# Reading a nanobody interface on the Frizzled-4 FZ domain

The target is the FZ domain of human Frizzled-4: EEERRCDPIRISMCQNLGYNVTKMPNLVGHELQTDAELQLTTFTPLIQYGCSSQLQFFLCSVYVPMCTEKINIPIGPCGGMCLSVKRRCEPVLKEFGFAWPESLNCSKFPPQNDHNHMCMEG

The starting binder is a 118-residue nanobody: EVQLVESGGGLVQPGRSLTLSCAASGFTVSKVLMGWYRQAPGKQRELVAAIRKGLIYYADSVKGRFTISRDNAKNSIYLQMNSLRPEDTALYYCAATYWGRRDFEQYWGQGTQVTVSS

Co-folded model of the target and the binder:
Amino acid sequence: EEERRCDPIRISMCQNLGYNVTKMPNLVGHELQTDAELQLTTFTPLIQYGCSSQLQFFLCSVYVPMCTEKINIPIGPCGGMCLSVKRRCEPVLKEFGFAWPESLNCSKFPPQNDHNHMCMEG
Amino acid sequence: EVQLVESGGGLVQPGRSLTLSCAASGFTVSKVLMGWYRQAPGKQRELVAAIRKGLIYYADSVKGRFTISRDNAKNSIYLQMNSLRPEDTALYYCAATYWGRRDFEQYWGQGTQVTVSS
Repeated sequence: EEERRCDPIRISMCQNLGYNVTKMPNLVGHELQTDAELQLTTFTPLIQYGCSSQLQFFLCSVYVPMCTEKINIPIGPCGGMCLSVKRRCEPVLKEFGFAWPESLNCSKFPPQNDHNHMCMEG
Repeated sequence: EVQLVESGGGLVQPGRSLTLSCAASGFTVSKVLMGWYRQAPGKQRELVAAIRKGLIYYADSVKGRFTISRDNAKNSIYLQMNSLRPEDTALYYCAATYWGRRDFEQYWGQGTQVTVSS
């Protein structure tokens, strides 16, 4: 099995959130943090609007998932956190005339307490 | 080619007013979220005001002093800034944001400097 190497998180909006290393590809398929940052930056209006206090952490957990040298799988958000964020933020997107992104479909994230798939709750 | 061109920045005294303009080409302003952002030196960029359809957002720090508007015929947005304070000093950016089901697009202008000083 290939040895896992974690990289420092270089995306400023994702620093100081409780973990500081990540590994590409992320959970939406970006191979580079620069591509992840470009897409993350599009969410700035929604984050600043403040629909959910967990939104920034949730997005960062998808785009720069947590890396640990003990586990060879990136660690992203739990489905429960996704649903909590979606419940509060999807109505705001709809008021602006947009839909919840397919790449952030909550069904793709593991449930809380899934011992086969670790995930972050925030 | 998508372009956003800001204008109207300058040096003004506290309490005065300025109007910023943003002319867009390569897309239709009514079909995206248009916003004004600002960045003071050493600070992170912050959303000041945003508009899409009939919905408008203002940051708390500018409510009651700033007004965003959209002119679809000129494919432009504006920011009327009244009662300017030194804290409003920043580089002001116009931006267009689109969140599709499968695609995300964001375009930025070059910025126009607003300096509020005695």

The site is a largely hydrophobic patch where the target's helices present Thr42, Phe43, Pro45, Leu93, Glu95 and Phe96, beside a loop running from Gly97 to Ser103. The nanobody starts with CDR1 on target Pro45, Phe96 and Phe98, CDR2 around Glu95 and Phe96, and CDR3 reaching from Gln39 across to Glu102.

Every structure and binding outcome here is predicted, and none is measured. Numbering is sequential along each chain and follows no antibody scheme. Each trial modifies the running best, initially the starting design.

## CDR2 and CDR3 around target Glu95 and Phe98

Trial 1 changes binder arginine 52 to glycine, glycine 54 to arginine and arginine 101 to leucine, which seems to help predicted binding greatly. Gly52 gives up packing against target Phe96 and Phe98. However, position 54, previously without a steady contact, now forms a salt bridge to target Glu95 and hydrogen bonds to the backbone of Lys94 and Glu95. Leu101 keeps the backbone bond to target Glu102. The new charge pair is a plausible cause, though it is not tested alone. All three mutations carry forward.

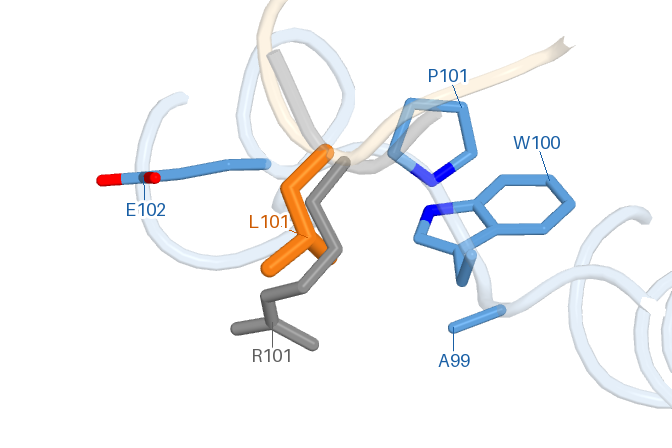
Arginine 101 to leucine, with the old side chain gray, the new one orange, and target Ala99, Trp100, Pro101 and Glu102 blue. Dashes in these pictures mark polar contacts in a single prediction; the description keeps to bonds found in a majority of the models.

In trial 2, arginine 54 to glycine with tryptophan 99 to phenylalanine leaves a weaker predicted binder. The salt bridge to target Glu95 disappears. Trp99 hydrogen-bonds to target Thr42 and lies against Phe43, Pro45, Leu46, Leu93 and Phe98, whereas the smaller phenylalanine meets only Pro101. Either loss could matter.

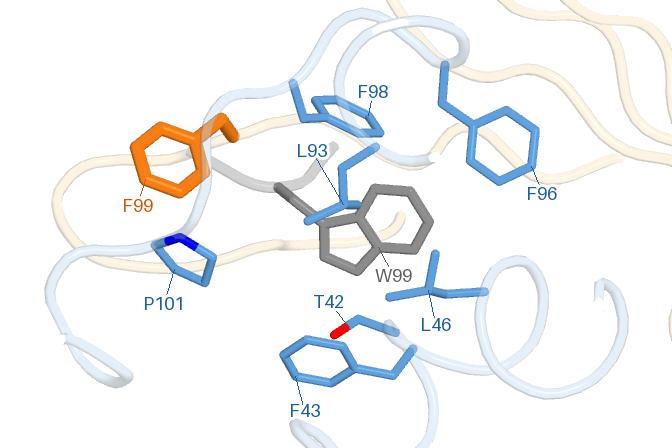
Tryptophan 99 to phenylalanine, with target Thr42, Phe43, Leu93, Phe98 and Pro101.

Carrying lysine 53 to glutamine and tyrosine 98 to tryptophan, the trial 3 binder is impaired in modelled binding relative to the running best. Gln53 keeps the backbone bond to target Phe96 and the contact with Gly97, and the new tryptophan still rests on target Phe98. These contacts do not explain the drop.

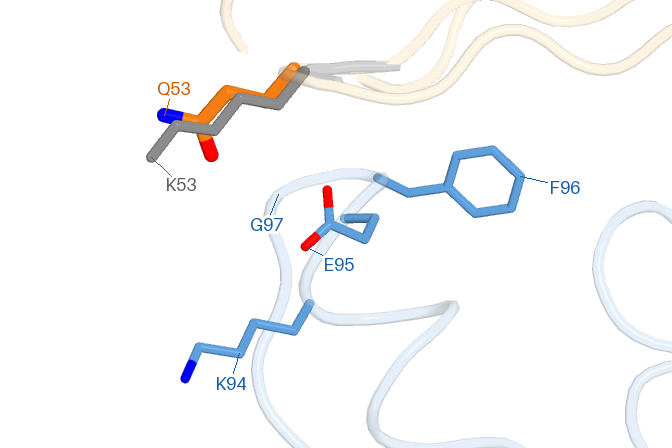
Lysine 53 to glutamine, with target Lys94, Glu95, Phe96 and Gly97.

The predicted outcome for trial 4, arginine 54 to glutamine, leucine 55 to arginine and phenylalanine 104 to valine, is a large loss. The salt bridge to target Glu95 moves from binder position 54 to 55. In CDR3, Phe104 covers target Gln39, Phe43 and Pro101, while valine reaches only Thr42. Since a charge pair survives, the missing ring is a reasonable suspect, although the relocated bridge may not be equivalent.

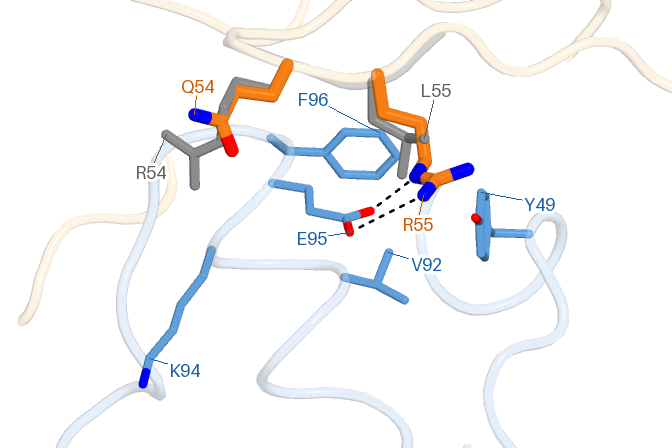
Leucine 55 to arginine and arginine 54 to glutamine, with target Tyr49, Glu95 and Phe96.

Given valine 32 to tyrosine, tyrosine 98 to valine and leucine 101 to arginine, the trial 5 variant is expected to fall short of the running best. Tyr32 finds no lasting partner, Val98 only grazes target Phe98, and Arg101 loses the backbone bond to target Glu102. Arginine makes that bond in the starting design, so its loss probably reflects the combination.

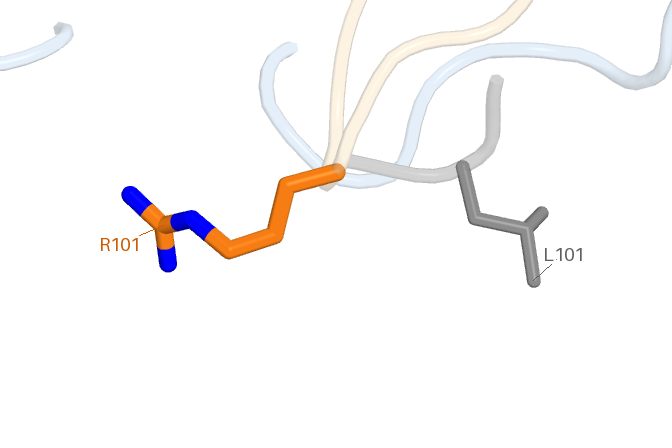
Leucine 101 to arginine, with the old binder overlaid on the new pose and no target residue near enough to draw.

## CDR3 between target Phe43 and Glu102

In trial 6, lysine 53 to arginine and tryptophan 99 to tyrosine leave the binder about as potent as the running best in the prediction. Arg53 adds a hydrogen bond to the backbone of target Lys94. Tyr99 trades the tryptophan's broad packing for contact with target Pro101 and a bond to the Glu102 backbone. The new bonds may compensate, or Trp99 may matter less than its contacts suggest. Neither mutation is kept.

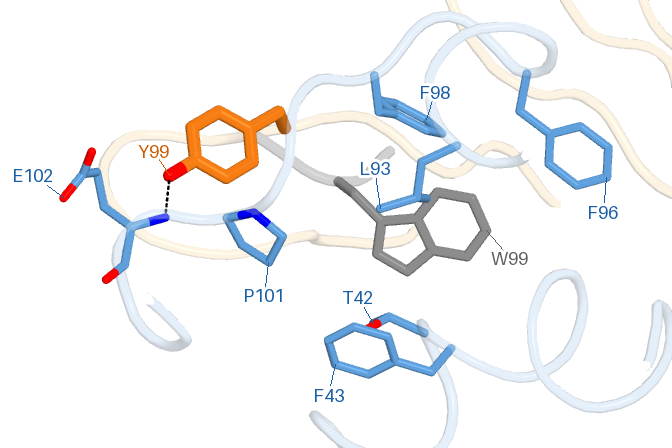
Tryptophan 99 to tyrosine, with target Thr42, Phe43, Phe98, Pro101 and Glu102.

Trial 7, with glycine 100 to glutamate, arginine 102 to phenylalanine and phenylalanine 104 to isoleucine, seems neutral for predicted binding. Position 100 stays marginal to the interface. Phe102 replaces the salt bridge to target Glu102 with packing, and Ile104 holds target Gln39, Phe43 and Pro101 while adding Thr42. The running best stays.

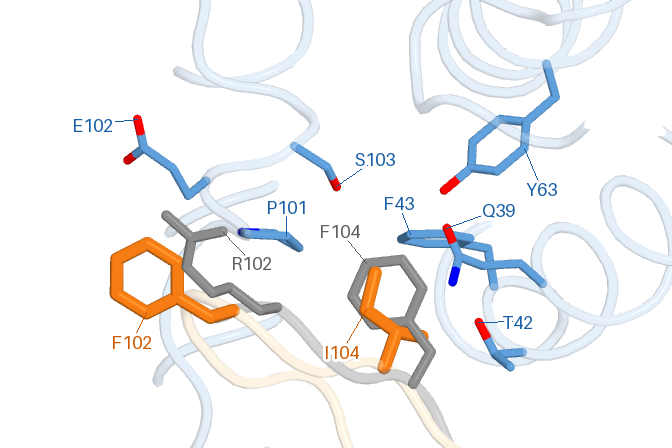
Phenylalanine 104 to isoleucine and arginine 102 to phenylalanine, with target Gln39, Phe43, Pro101 and Glu102.

In trial 8, glycine 100 to glutamate and phenylalanine 104 to isoleucine make for a weaker computed binder. Glu100 has no stable contact, and Ile104 touches target Gln39 and Thr42 but loses Phe43 and Pro101. Only position 102 differs from trial 7, so phenylalanine there appears to offset this pair's cost, perhaps by changing how CDR3 sits.

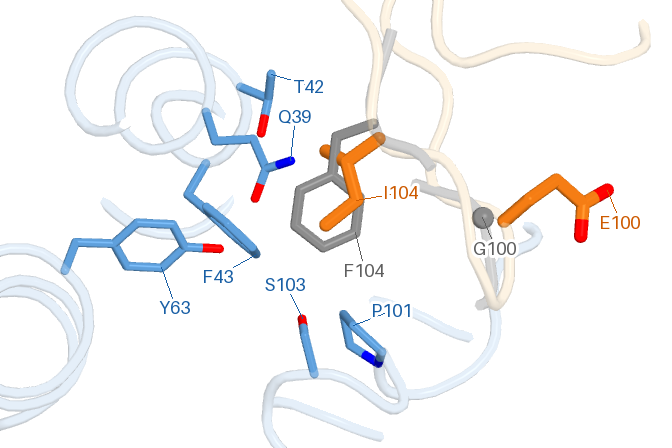
Phenylalanine 104 to isoleucine and glycine 100 to glutamate, with target Gln39, Thr42, Phe43 and Pro101.

With leucine 33 to methionine and tryptophan 99 to asparagine, the trial 9 binder is slightly improved in predicted binding. In CDR1, Met33 meets target Pro45, Phe96 and Phe98 just as leucine does. Asn99 gives up most of the tryptophan's packing but keeps target Phe98 and hydrogen-bonds to the backbone of target Ala99. A small amide suits an exposed loop backbone, though either mutation could supply the gain. Both carry forward.

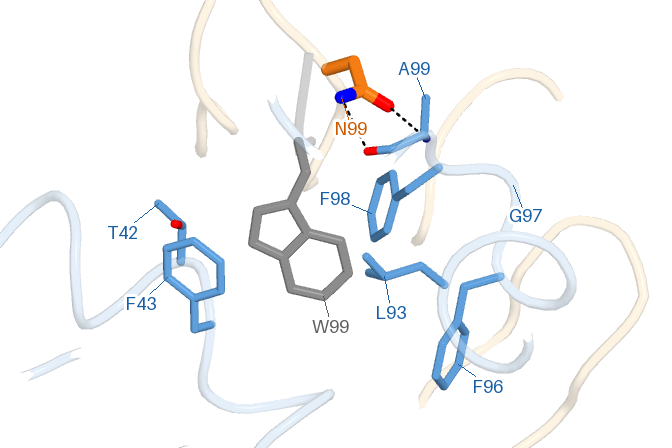
Tryptophan 99 to asparagine, with target Thr42, Phe43, Gly97, Phe98 and Ala99.

For trial 10, glycine 52 to leucine, leucine 101 to valine and arginine 102 to histidine, the computed outcome is a gain. Leu52 lies against target Phe96 and Phe98, where glycine offers almost nothing. Position 101 only brushes target Glu102 before and after. His102 keeps the backbone bonds that Arg102 now makes to target Glu102 and Ser103, without arginine's positive charge near target Lys108. Added packing and reduced repulsion may both contribute. This becomes the running best.

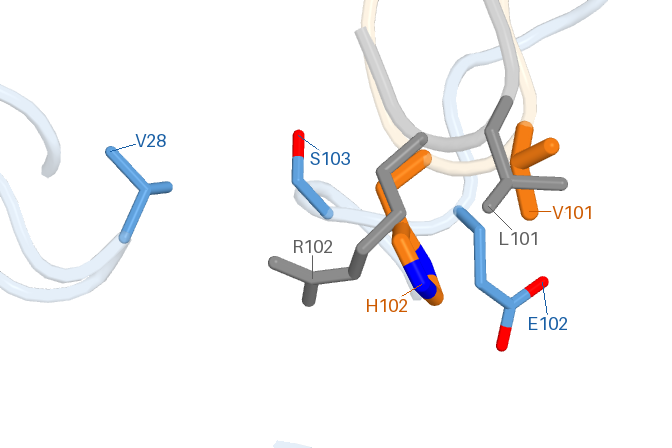
Arginine 102 to histidine and leucine 101 to valine, with target Val28, Glu102 and Ser103.

## The hydrophobic patch at target Phe43, Leu93 and Phe98

Given leucine 52 to glycine, histidine 102 to phenylalanine and phenylalanine 104 to isoleucine, the trial 11 variant is expected to bind less well than the running best. In that design Phe104 spans target Thr42, Phe43, Leu93, Phe98 and Pro101, much of it surface once covered by Trp99. Isoleucine misses target Leu93 and Phe98, and Gly52 surrenders the leucine's packing. Phe102 preserves the backbone pairing, so thinner hydrophobic coverage is the likelier cause.

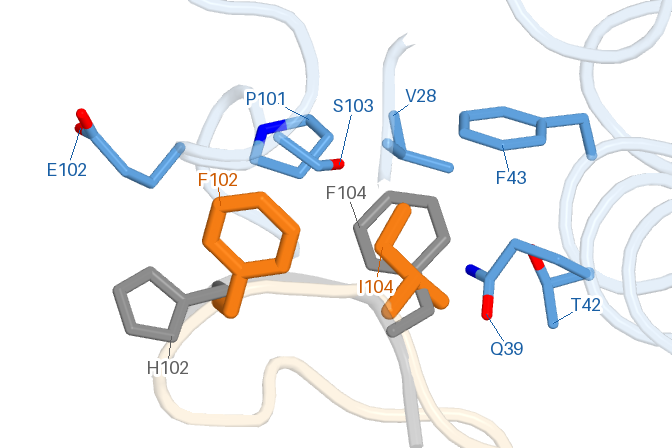
Phenylalanine 104 to isoleucine and histidine 102 to phenylalanine, with target Phe43, Pro101, Glu102 and Ser103.

In trial 12, asparagine 99 to tryptophan, histidine 102 to tyrosine and phenylalanine 104 to leucine are predicted to render the binder far less potent. Trp99 reclaims the hydrophobic patch, while Leu104 reaches only target Gln39 and Phe43. Gone are Asn99's bonds to the backbone of target Gly97 and Ala99, and His102's pairing with target Glu102 and Ser103. Filling the patch apparently cannot replace that hold on the loop.

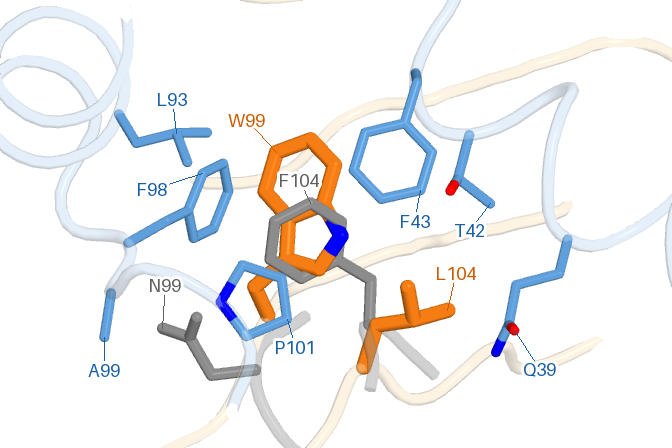
Phenylalanine 104 to leucine and asparagine 99 to tryptophan, with target Gln39, Phe43, Leu93 and Phe98.

Trial 13 changes leucine 52 to tyrosine, leucine 55 to alanine and threonine 97 to tyrosine, which seems to hurt predicted binding severely. In the running best, both leucines touch target Phe96 and Thr97 sits against target Thr42. The variant cannot be placed reliably, so its contacts are unknown, and crowding by the two new rings is only a guess.

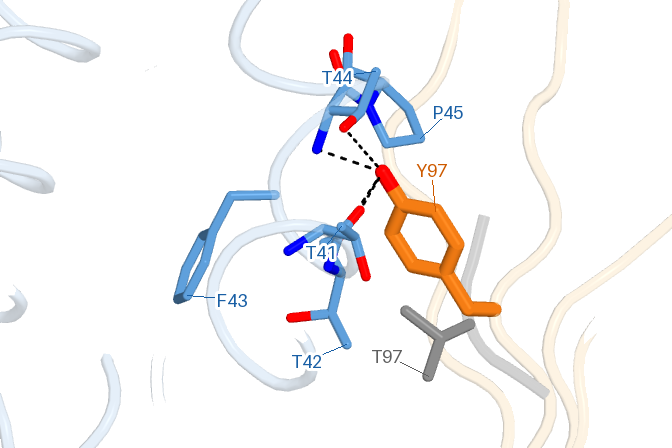
Threonine 97 to tyrosine, with the old binder overlaid on the new pose, beside target Thr41 through Pro45.

In trial 14, leucine 52 to glycine, asparagine 99 to tyrosine and phenylalanine 104 to tryptophan leave a much weaker predicted binder. Trp104 contacts the same target residues as phenylalanine, but the binder shifts. Gly52 loses the packing against target Phe96 and Phe98, and Tyr99 merely skims the target loop without asparagine's hydrogen bonds. Those losses could explain the result, though the larger ring may also contribute.

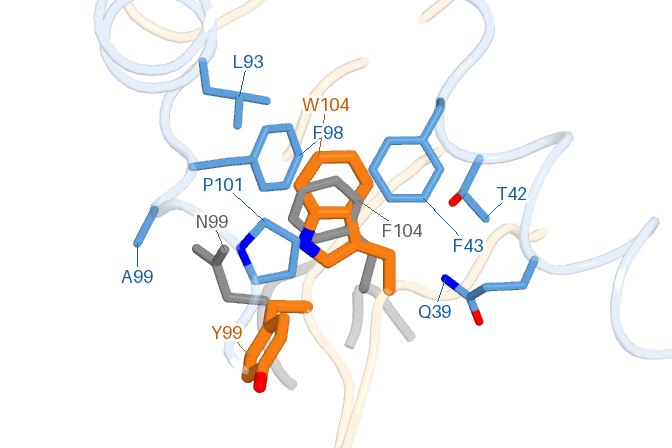
Phenylalanine 104 to tryptophan and asparagine 99 to tyrosine, with target Phe43, Leu93, Phe98 and Ala99.

Carrying threonine 97 to glutamate and asparagine 99 to methionine, the trial 15 binder is heavily impaired in modelled binding. No trustworthy arrangement of the complex emerges, so any explanation is tentative. Glutamate puts a charge where threonine meets target Thr42, and methionine lacks the amide that bonds to the backbone of target Gly97 and Ala99.

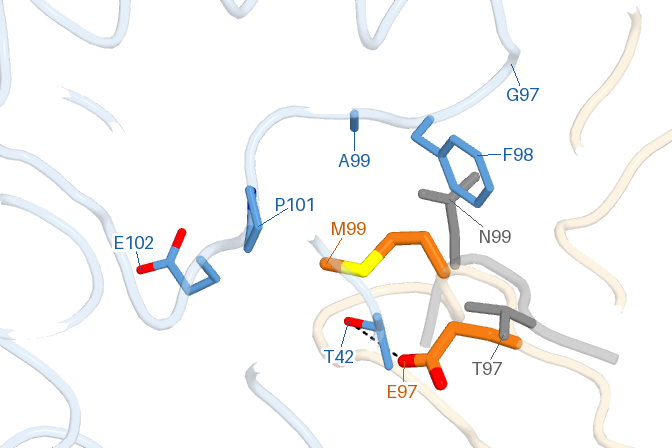
Asparagine 99 to methionine and threonine 97 to glutamate, with target Thr42, Gly97, Phe98 and Ala99.

The predicted result of trial 16, methionine 33 to leucine, asparagine 99 to tryptophan and phenylalanine 104 to valine, is a large loss. Leu33 exchanges target Phe98 for Thr42, and Val104 touches only target Gln39 and Pro101. As in trial 12, Trp99 takes the patch and asparagine's bonds vanish. Even the unchanged His102 loses its backbone bond to target Glu102, suggesting that these CDR3 positions work together.

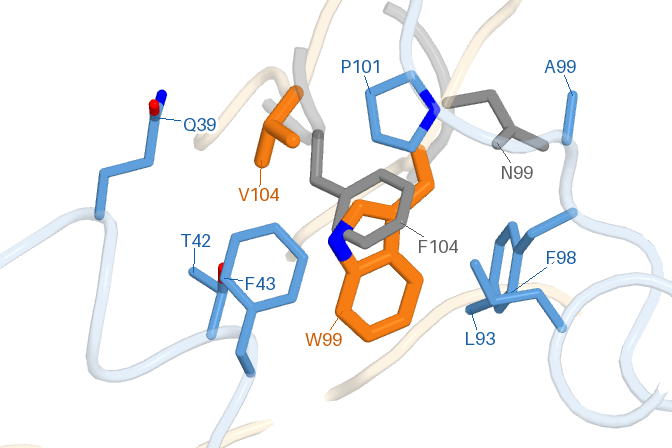
Phenylalanine 104 to valine and asparagine 99 to tryptophan, with target Gln39, Phe43, Phe98 and Pro101.

## Along the target's helical stretch from Gln39 to Gln48

Given lysine 53 to isoleucine, tyrosine 57 to glutamine and valine 101 to lysine, the trial 17 variant is expected to fall far short of the running best. Ile53 still touches target Phe96 but drops the hydrogen bond to the Glu95 backbone. Tyr57 lies across target Thr44, Pro45 and Gln48, while glutamine retains only Thr44. Position 101 remains peripheral, which points toward the two CDR2 mutations.

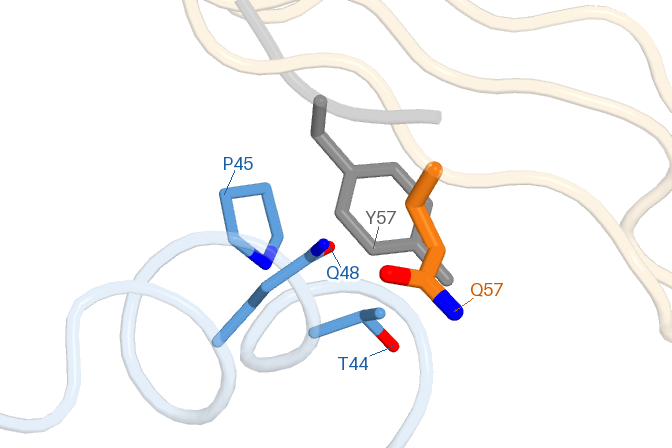
Tyrosine 57 to glutamine, with target Thr44, Pro45 and Gln48.

In trial 18, histidine 102 to phenylalanine and phenylalanine 104 to isoleucine render the binder far less potent in the prediction. Phe102 keeps backbone pairing with target Ser103 but not Glu102, and Ile104 loses target Thr42, Leu93 and Phe98. Trial 11 contains the same pair plus Gly52 and suffers less, so any benefit of Leu52 seems to depend on the CDR3 sequence.

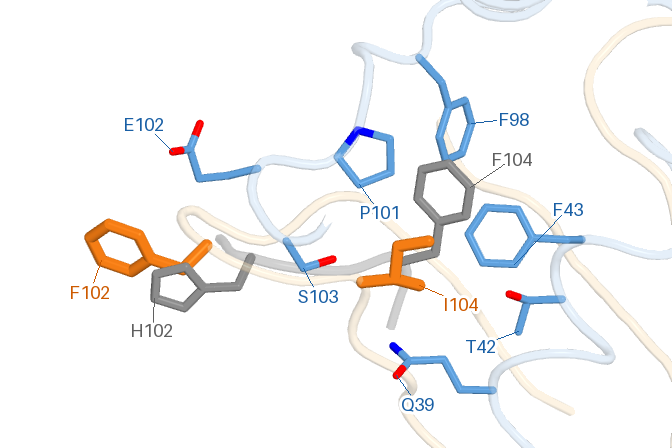
Phenylalanine 104 to isoleucine and histidine 102 to phenylalanine, with target Thr42, Phe43, Phe98, Glu102 and Ser103.

## What this target wants

The best design overall comes from trial 10 and is predicted to bind far better than the start, with a confidently modelled interface: EVQLVESGGGLVQPGRSLTLSCAASGFTVSKVMMGWYRQAPGKQRELVAAILKRLIYYADSVKGRFTISRDNAKNSIYLQMNSLRPEDTALYYCAATYNGVHDFEQYWGQGTQVTVSS

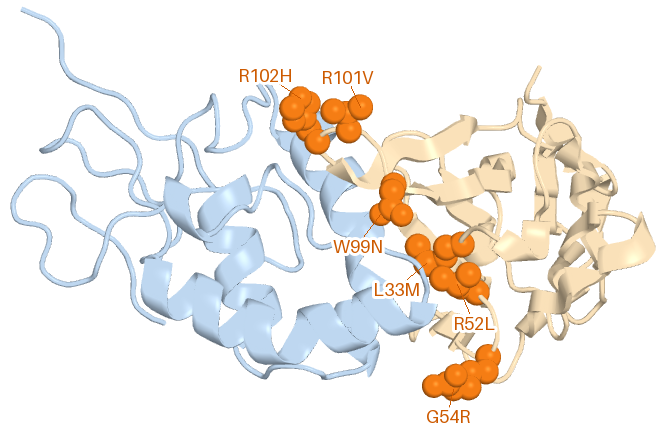
The whole final complex, with the target pale blue, the binder pale orange and side chains that differ from the start as orange spheres.

The predictions favor a CDR3 that combines hydrophobic packing with hydrogen bonds to the target's backbone. Phe104 supplies an aromatic ring for target Phe43, Leu93, Phe98 and Pro101. Asn99 offers a small amide to target Gly97 and Ala99. His102 pairs through its backbone with target Glu102 and Ser103, and probably benefits from being mostly uncharged near Lys108.

Around that core, they favor hydrophobic side chains at binder positions 33, 52 and 55 over target Pro45, Phe96 and Phe98. Binder Lys53 and Arg54 give target Glu95 a hydrogen bond donor and a positive charge, Tyr57 lays a ring across target Pro45, and a compact Thr97 fits against target Thr42.

With this arrangement in place, the predictions disfavor aliphatic replacements at binder position 104, bulky residues at 99, large or charged ones at 97, and giving up Lys53 and Tyr57 together. Every trial changes several residues, so these preferences are best treated as a set that works in combination.